Interviewer: The target is an FCD domain-containing protein from Actinomycetes, with this sequence: MAKVVLRLAIERGDLDWEARVRAAHHRLARTPLYAPEEGEYLSSAWSQAHRAFRRALLEGCGNPVLLDAFDRMWTASELGRRWSAHRTPDRDVADEHRQLEEATLARDADTAIDVLTRHLALTATVLAGPKTGSP

The starting binder is: SSEAEKELERLFSIILRALDELLFGDGDFEEVSSLMESSFDKIIEIAGDGDPEIVSSAKDWKNEFQKLKRALEALQ

Backbone model:
Amino acid sequence: MAKVVLRLAIERGDLDWEARVRAAHHRLARTPLYAPEEGEYLSSAWSQAHRAFRRALLEGCGNPVLLDAFDRMWTASELGRRWSAHRTPDRDVADEHRQLEEATLARDADTAIDVLTRHLALTATVLAGPKTGSP
Amino acid sequence: SSEAEKELERLFSIILRALDELLFGDGDFEEVSSLMESSFDKIIEIAGDGDPEIVSSAKDWKNEFQKLKRALEALQ
């Protein structure tokens, strides 16, 4: 299985890439997750900063075909993000992103990957949900 | 209905988490990709005639996912 994209970015990224990742994380960390006028939905500003941070991480891979596919996929996901964009009270998303940035810039691919795997809760229990017969 | 809306929200959330697994995580590529694809199909089925905008969006998203999947496979 290819855990290649983030690992590749960490292997290939240069100092300009590091600066872009740090700047994008800084902007994300300073952007409120929710805005008063948007109620309990994720703010548009946070959503854009979040996209920019995630894209910056992958830019180190040096693969423009993959980055274009990421851009198209993220744009296509916007309706779904609004549909599913409710509070995530059982996660500290800001701390997860801080850990991800730190591990990435330390060039510690194993830790960076583990941060998201550990916090994504893509275990059978979470992904199966209450409706499936094979939780 | 409220039940259908809750299931759509759950399915969208599953797809978003799986996407992170493919780009940033170490999940099994085939299992996670299959889960995403089946989740798109379930969204389309549940939304059906009642929500044509959701159906169109899910189909577009599924299409762009196929392009992403090919790009990820090419890294192998």

Designer: All structures and binding effects here are computed predictions, with no experimental measurements behind them.

Interviewer: The first binder edit is Arg17Phe, in helix 1, where the arginine only grazes target Leu120. What happens?

Designer: The mutant outperforms the start in silico and becomes the reference. Phe17 rests against target His119 and Thr123, probably offering them a broader nonpolar face.

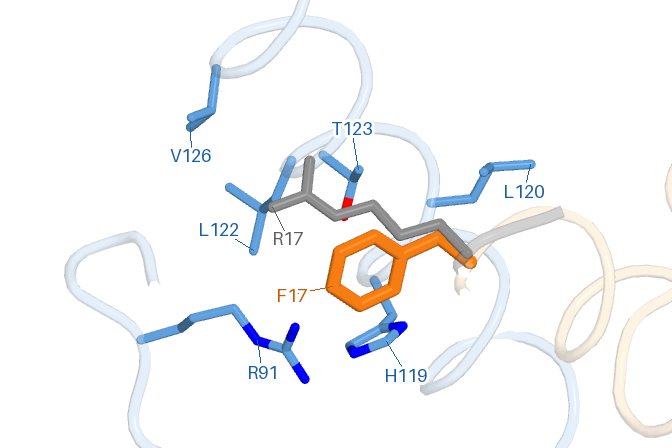
Arg17Phe near target His119, Leu120 and Thr123, with the old side chain gray, the new one orange and target residues blue. The close-ups each come from a single predicted structure, whose polar contacts are dashed; the text goes by what most predictions agree on, which may be fewer bonds.

Interviewer: What about Glu5Arg + Leu8Ile + Ser13Arg? In helix 1, Glu5 and Leu8 touch target Trp83, and Ser13 meets target Leu127.

Designer: Computed binding goes up, and all three edits carry forward. The Trp83 and Leu127 contacts persist, while Arg13 hydrogen-bonds to the backbone of target Ser84. Its longer reach may help, but no edit is isolated.

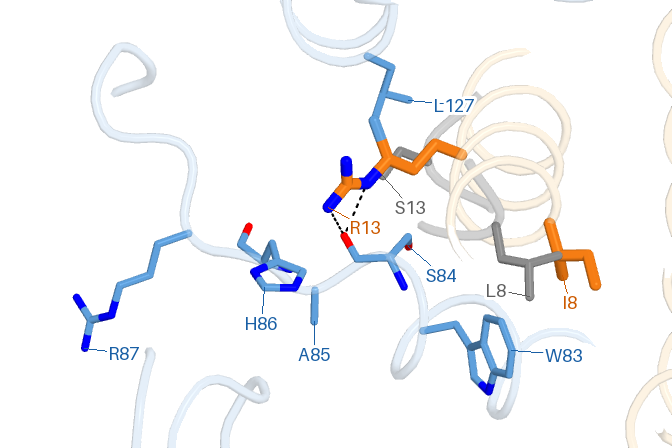
Ser13Arg and Leu8Ile near target Trp83, Ser84 and Leu127.

Interviewer: Take Arg10Lys + Glu64Met + Leu68Thr. Arg10 skims target Leu127, Pro130 and Lys131. In helix 3, Glu64 lies against target Arg72, Met73 and Ala76, and Leu68 against Ala69 and Met73.

Designer: It underperforms badly in silico, with no reliable placement on the target. Losing a negative charge near target Arg72, or leucine's nonpolar bulk, could be responsible.

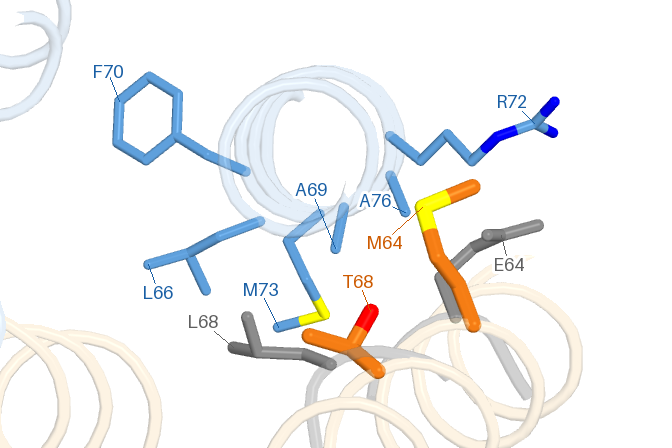
Leu68Thr and Glu64Met near target Ala69, Arg72 and Met73.

Interviewer: And Leu19Met + Ile54Thr + Glu64Arg? Leu19 touches target Met73, Ile54 touches target Trp83, and Glu64 sits by target Arg72, Met73 and Ala76.

Designer: Computed binding falls sharply, and the pose is uncertain. Arg64 might repel target Arg72, and threonine offers Trp83 less nonpolar surface, but these effects cannot be separated.

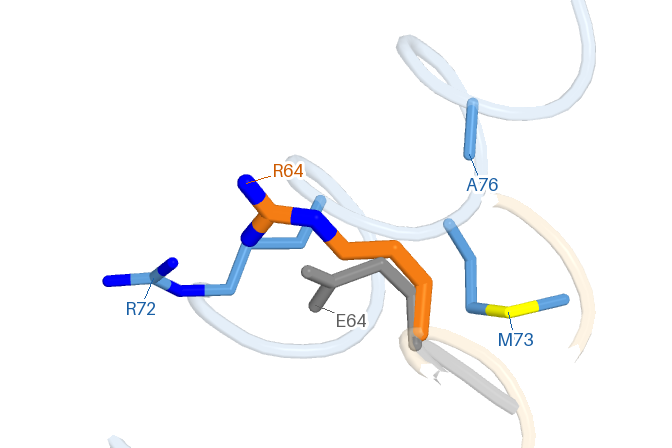
Glu64Arg near target Arg72, Met73 and Ala76.

Interviewer: In helix 1, Asp20 forms a salt bridge with target Arg54. How does Asp20Glu fare?

Designer: The modelled interaction gets much weaker. Glu20 keeps the bridge and touches target Leu120, but binder Leu23 loses target Leu58, and binder Phe24 loses target Leu6. The extra methylene may disturb the neighbouring fit.

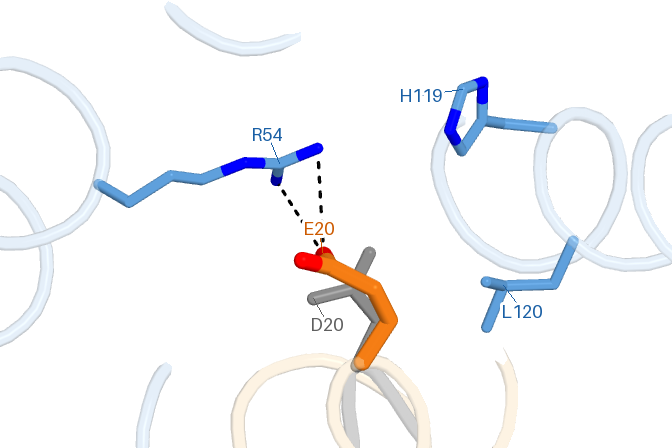
Asp20Glu near target Arg54, His119 and Leu120.

Interviewer: Consider Arg13Lys + Asp20Met + Trp61Met. Arg13 contacts target Ser84 and Leu127, Asp20 pairs with target Arg54, and Trp61, in helix 3, covers target Met73, Ala76 and Ser77.

Designer: This mutant falls far below the reference in silico, without a dependable pose. Methionine can neither form a salt bridge nor match tryptophan's broad ring, so either loss might matter.

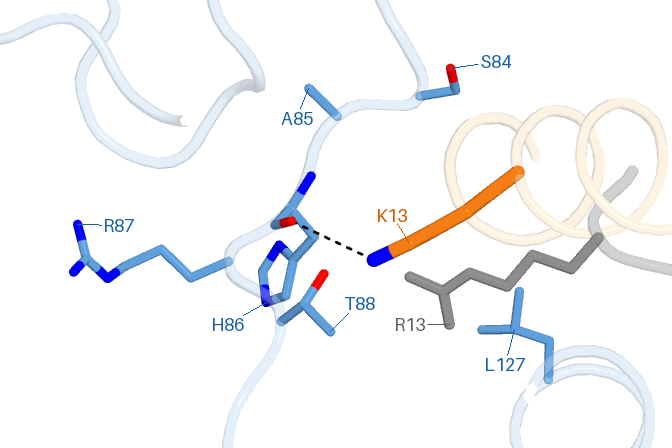
Arg13Lys near target Ser84, His86 and Leu127.

Interviewer: What of Phe17Arg + Ile54Val? In the reference, Phe17 leans on target Leu120, and Ile54, in helix 3, on target Trp83.

Designer: The modelled interaction gets stronger, making this the new reference. Both contacts remain, so they don't explain the gain. Since phenylalanine did better at 17 earlier, valine may be the helpful edit, but it is never tested alone.

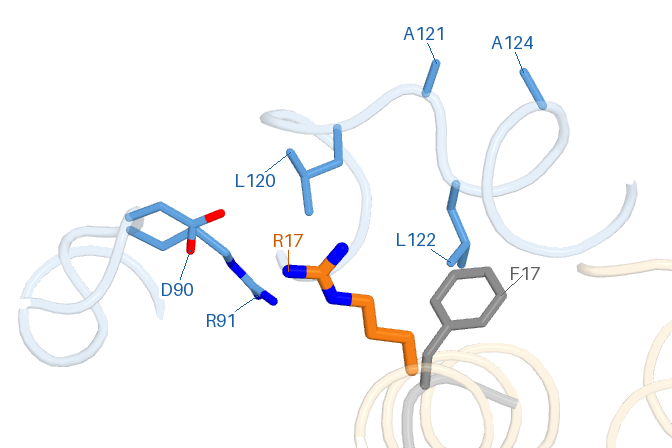
Phe17Arg near target Arg91, Leu120 and Leu122.

Interviewer: Next is Asp26Asn + Leu68Gln. Asp26, in a loop, touches target Ile113 near the like-charged Asp114. Leu68 meets target Ala69 and Met73.

Designer: Computed binding drops steeply. The binder shifts, Asn26 moves to target Ala2 and Val4, and binder Leu23 loses its backbone hydrogen bond with target Leu6. Gln68 keeps leucine's partners, though its polar amide may suit them poorly.

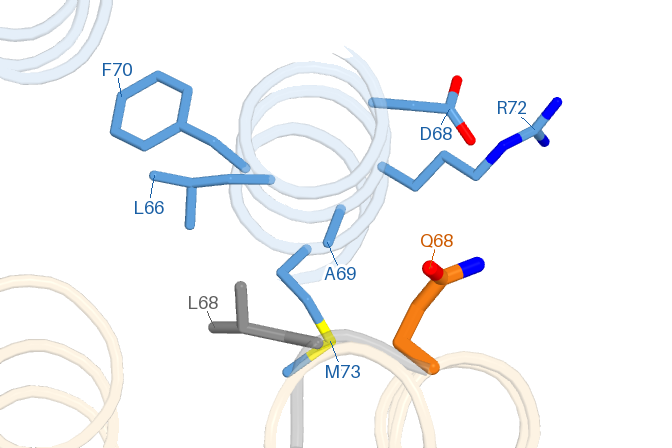
Leu68Gln near target Ala69, Phe70 and Met73.

Interviewer: How about Arg5Gln + Glu21Asp + Leu72Ala? The old residues touch target Trp83, Thr117 and Leu66, respectively.

Designer: It heavily underperforms the reference in silico. The pose changes, with Gln5 still on Trp83 and Asp21 now on target Leu120. Ala72 and binder Ala71 both lack contact with Leu66, suggesting that the end of helix 3 needs leucine's reach.

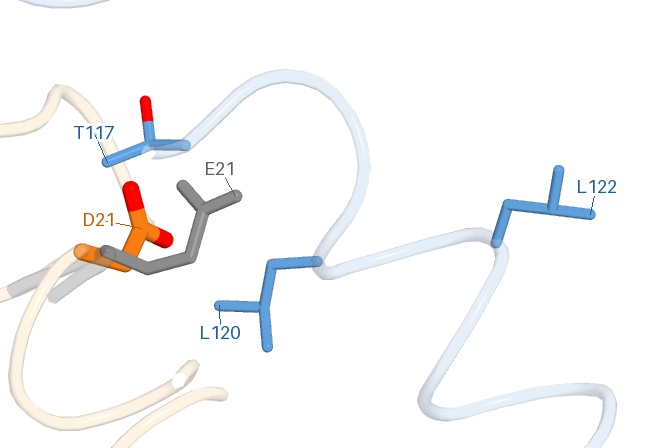
Glu21Asp near target Thr117, Leu120 and Leu122.

Interviewer: And Phe29Met + Phe65Trp? Phe29, in helix 2, has no consistent target partner, and Phe65 brushes target Met73.

Designer: Computed binding is essentially unchanged, so the reference stays. Met29 also lacks a partner and Trp65 only grazes Met73, which may explain the tolerance, although binder Leu23 loses target Leu58.

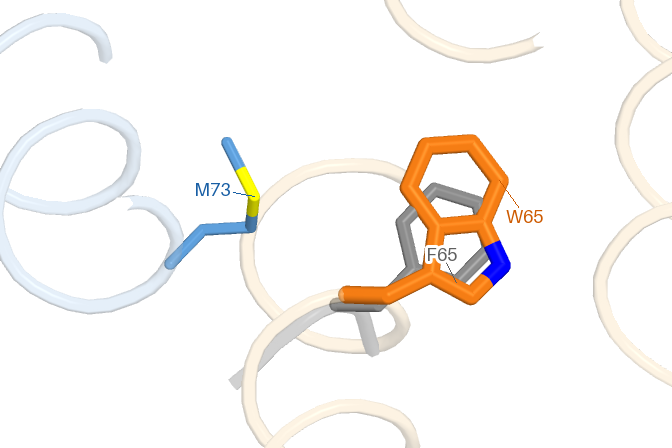
Phe65Trp near target Met73.

Interviewer: Take Glu7Ile + Trp61Leu + Glu64Trp. Glu7 touches target Pro130, Trp61 spans target Met73, Ala76 and Ser77, and Glu64 meets target Arg72, Met73 and Ala76.

Designer: The modelled interaction weakens greatly, and no trustworthy pose emerges. A ring at 64 may not replace the one removed from 61, and the acid near target Arg72 is gone too. The cause remains unresolved.

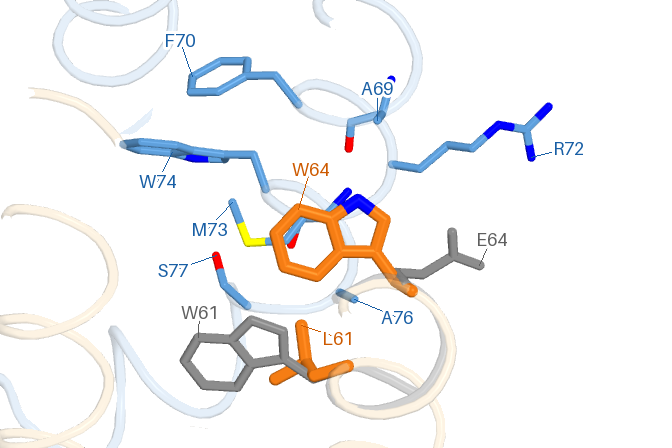
Trp61Leu and Glu64Trp near target Arg72, Met73, Ala76 and Ser77.

Interviewer: Leu35, in helix 2, rests on target Val126. What does Leu35Arg do?

Designer: Computed binding goes down. Arg35 finds no stable target contact, probably because a charged side chain is a poor partner for valine.

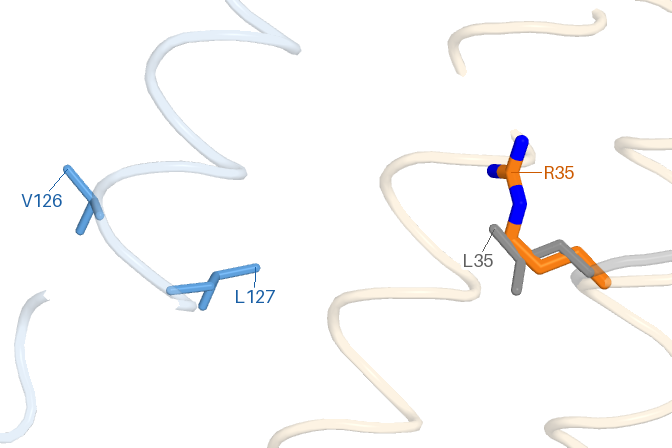
Leu35Arg near target Val126 and Leu127.

Interviewer: And Leu23Thr? In helix 1, Leu23 nestles against target Leu58 and Phe70 and shares a backbone hydrogen bond with target Leu6.

Designer: This single edit makes the modelled interaction far weaker and leaves the pose undetermined. Threonine is shorter, more polar and branched next to the backbone, so it likely fits this hydrophobic patch poorly.

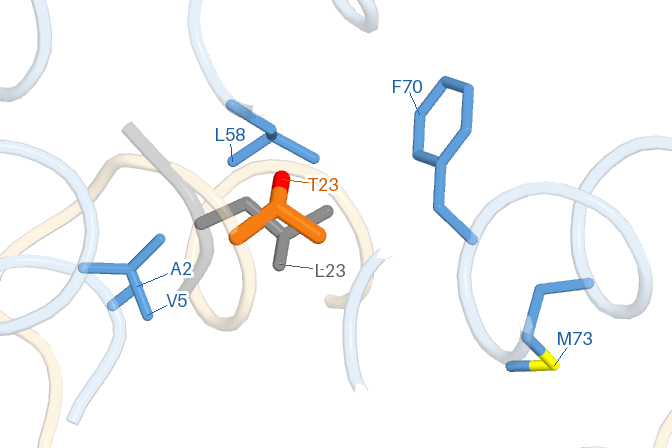
Leu23Thr near target Val5, Leu58 and Phe70.

Interviewer: Consider Arg5Val + Leu72Gln + Leu75Tyr. Arg5 touches target Trp83 and Leu72 touches target Leu66, while Leu75 skims target Val5, Leu8, Asn63 and Leu66.

Designer: Computed binding goes down a long way. Val5 retains Trp83 and Tyr75 settles against target Asn63 and Val65, but Gln72 only brushes target Met1 and Leu66. As with alanine at 72, losing the leucine contact is a plausible, unproven cause.

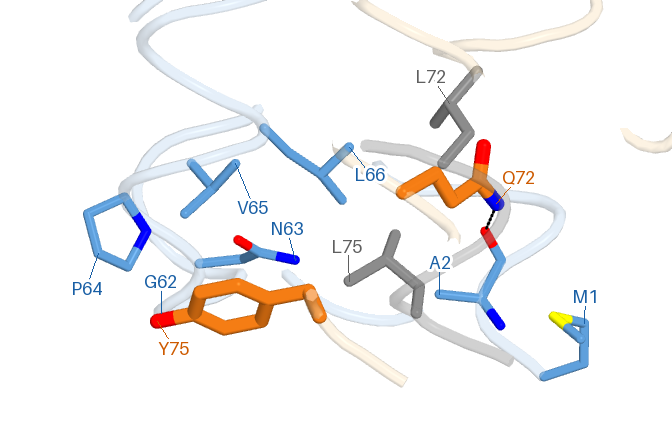
Leu75Tyr and Leu72Gln near target Asn63, Val65 and Leu66.

Interviewer: What about Asp20Glu + Lys42Arg + Asp60Asn? Asp20 bridges to target Arg54 and touches Leu116. Lys42 and Asp60 just reach target Pro130 and Ala76, respectively.

Designer: The mutant underperforms in silico. Glu20 keeps the bridge but trades Leu116 for target Leu120, Arg42 has no lasting contact, and Asn60 still grazes Ala76. Given its result alone, Asp20Glu is the likeliest cause.

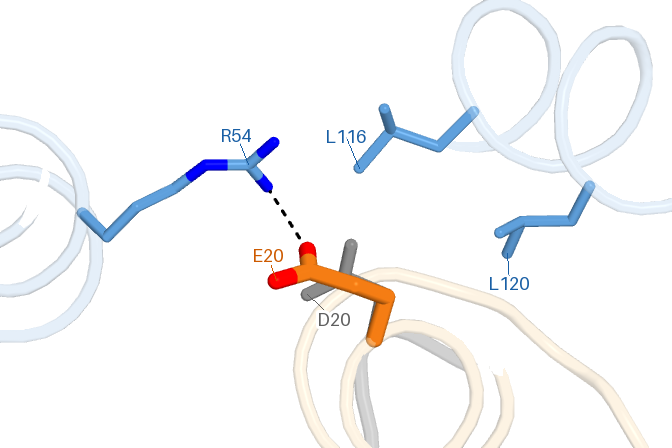
Asp20Glu near target Arg54, Leu116 and Leu120.

Interviewer: And Leu23Ile + Glu73Gly? Leu23 contacts target Leu6, Leu58 and Phe70, while Glu73, in helix 3, has no regular target partner.

Designer: The modelled interaction gets weaker. Ile23 preserves leucine's contacts and Gly73 gains none, so contacts don't explain it. Isoleucine's branching may fit less well, or glycine may loosen the helix.

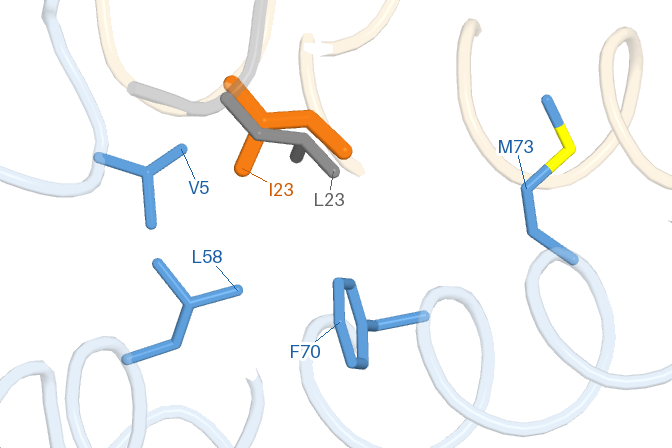
Leu23Ile near target Val5, Leu58 and Phe70.

Interviewer: Which design comes out best overall?

Designer: The reference reached with Phe17Arg + Ile54Val, which far outperforms the start in silico and has a confidently predicted interface. With position 17 back to arginine, its net edits are Glu5Arg + Leu8Ile + Ser13Arg + Ile54Val.

Its sequence is: SSEARKEIERLFRIILRALDELLFGDGDFEEVSSLMESSFDKIIEIAGDGDPEVVSSAKDWKNEFQKLKRALEALQ

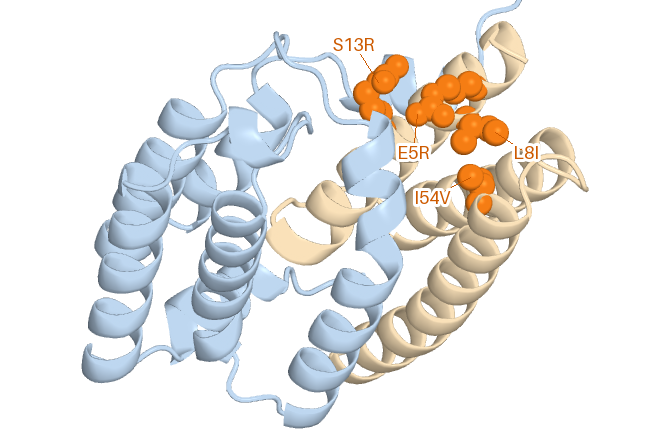
The whole final complex, with the target pale blue, the binder pale orange and side chains that differ from the start as orange spheres.

Interviewer: What does this target want from a binder?

Designer: The predictions favor broad nonpolar contact from helices 1 and 3, plus a closely fitted salt bridge. Single edits give the clearest support to a short aspartate at binder position 20 facing target Arg54, leucine at 23 against target Leu58 and Phe70, and, from helix 2, a nonpolar residue at 35 on target Val126. Binder Phe24, never edited, lies among target Leu6, Leu57, Leu58 and Leu116.

Combined edits give less certain support to binder Trp61 over target Met73, Glu64 near target Arg72, and leucines at 68 and 72 against target Met73 and Leu66. Target Trp83 is surrounded by binder Arg5, Ile8, Glu9, Phe12 and Val54, and accepts some variation, while binder Arg13 reaches target Ser84.

The predictions argue against lengthening binder Asp20, shrinking the contacting leucines or making them polar, and replacing Trp61 or Glu64, though those two are only ever changed alongside other residues.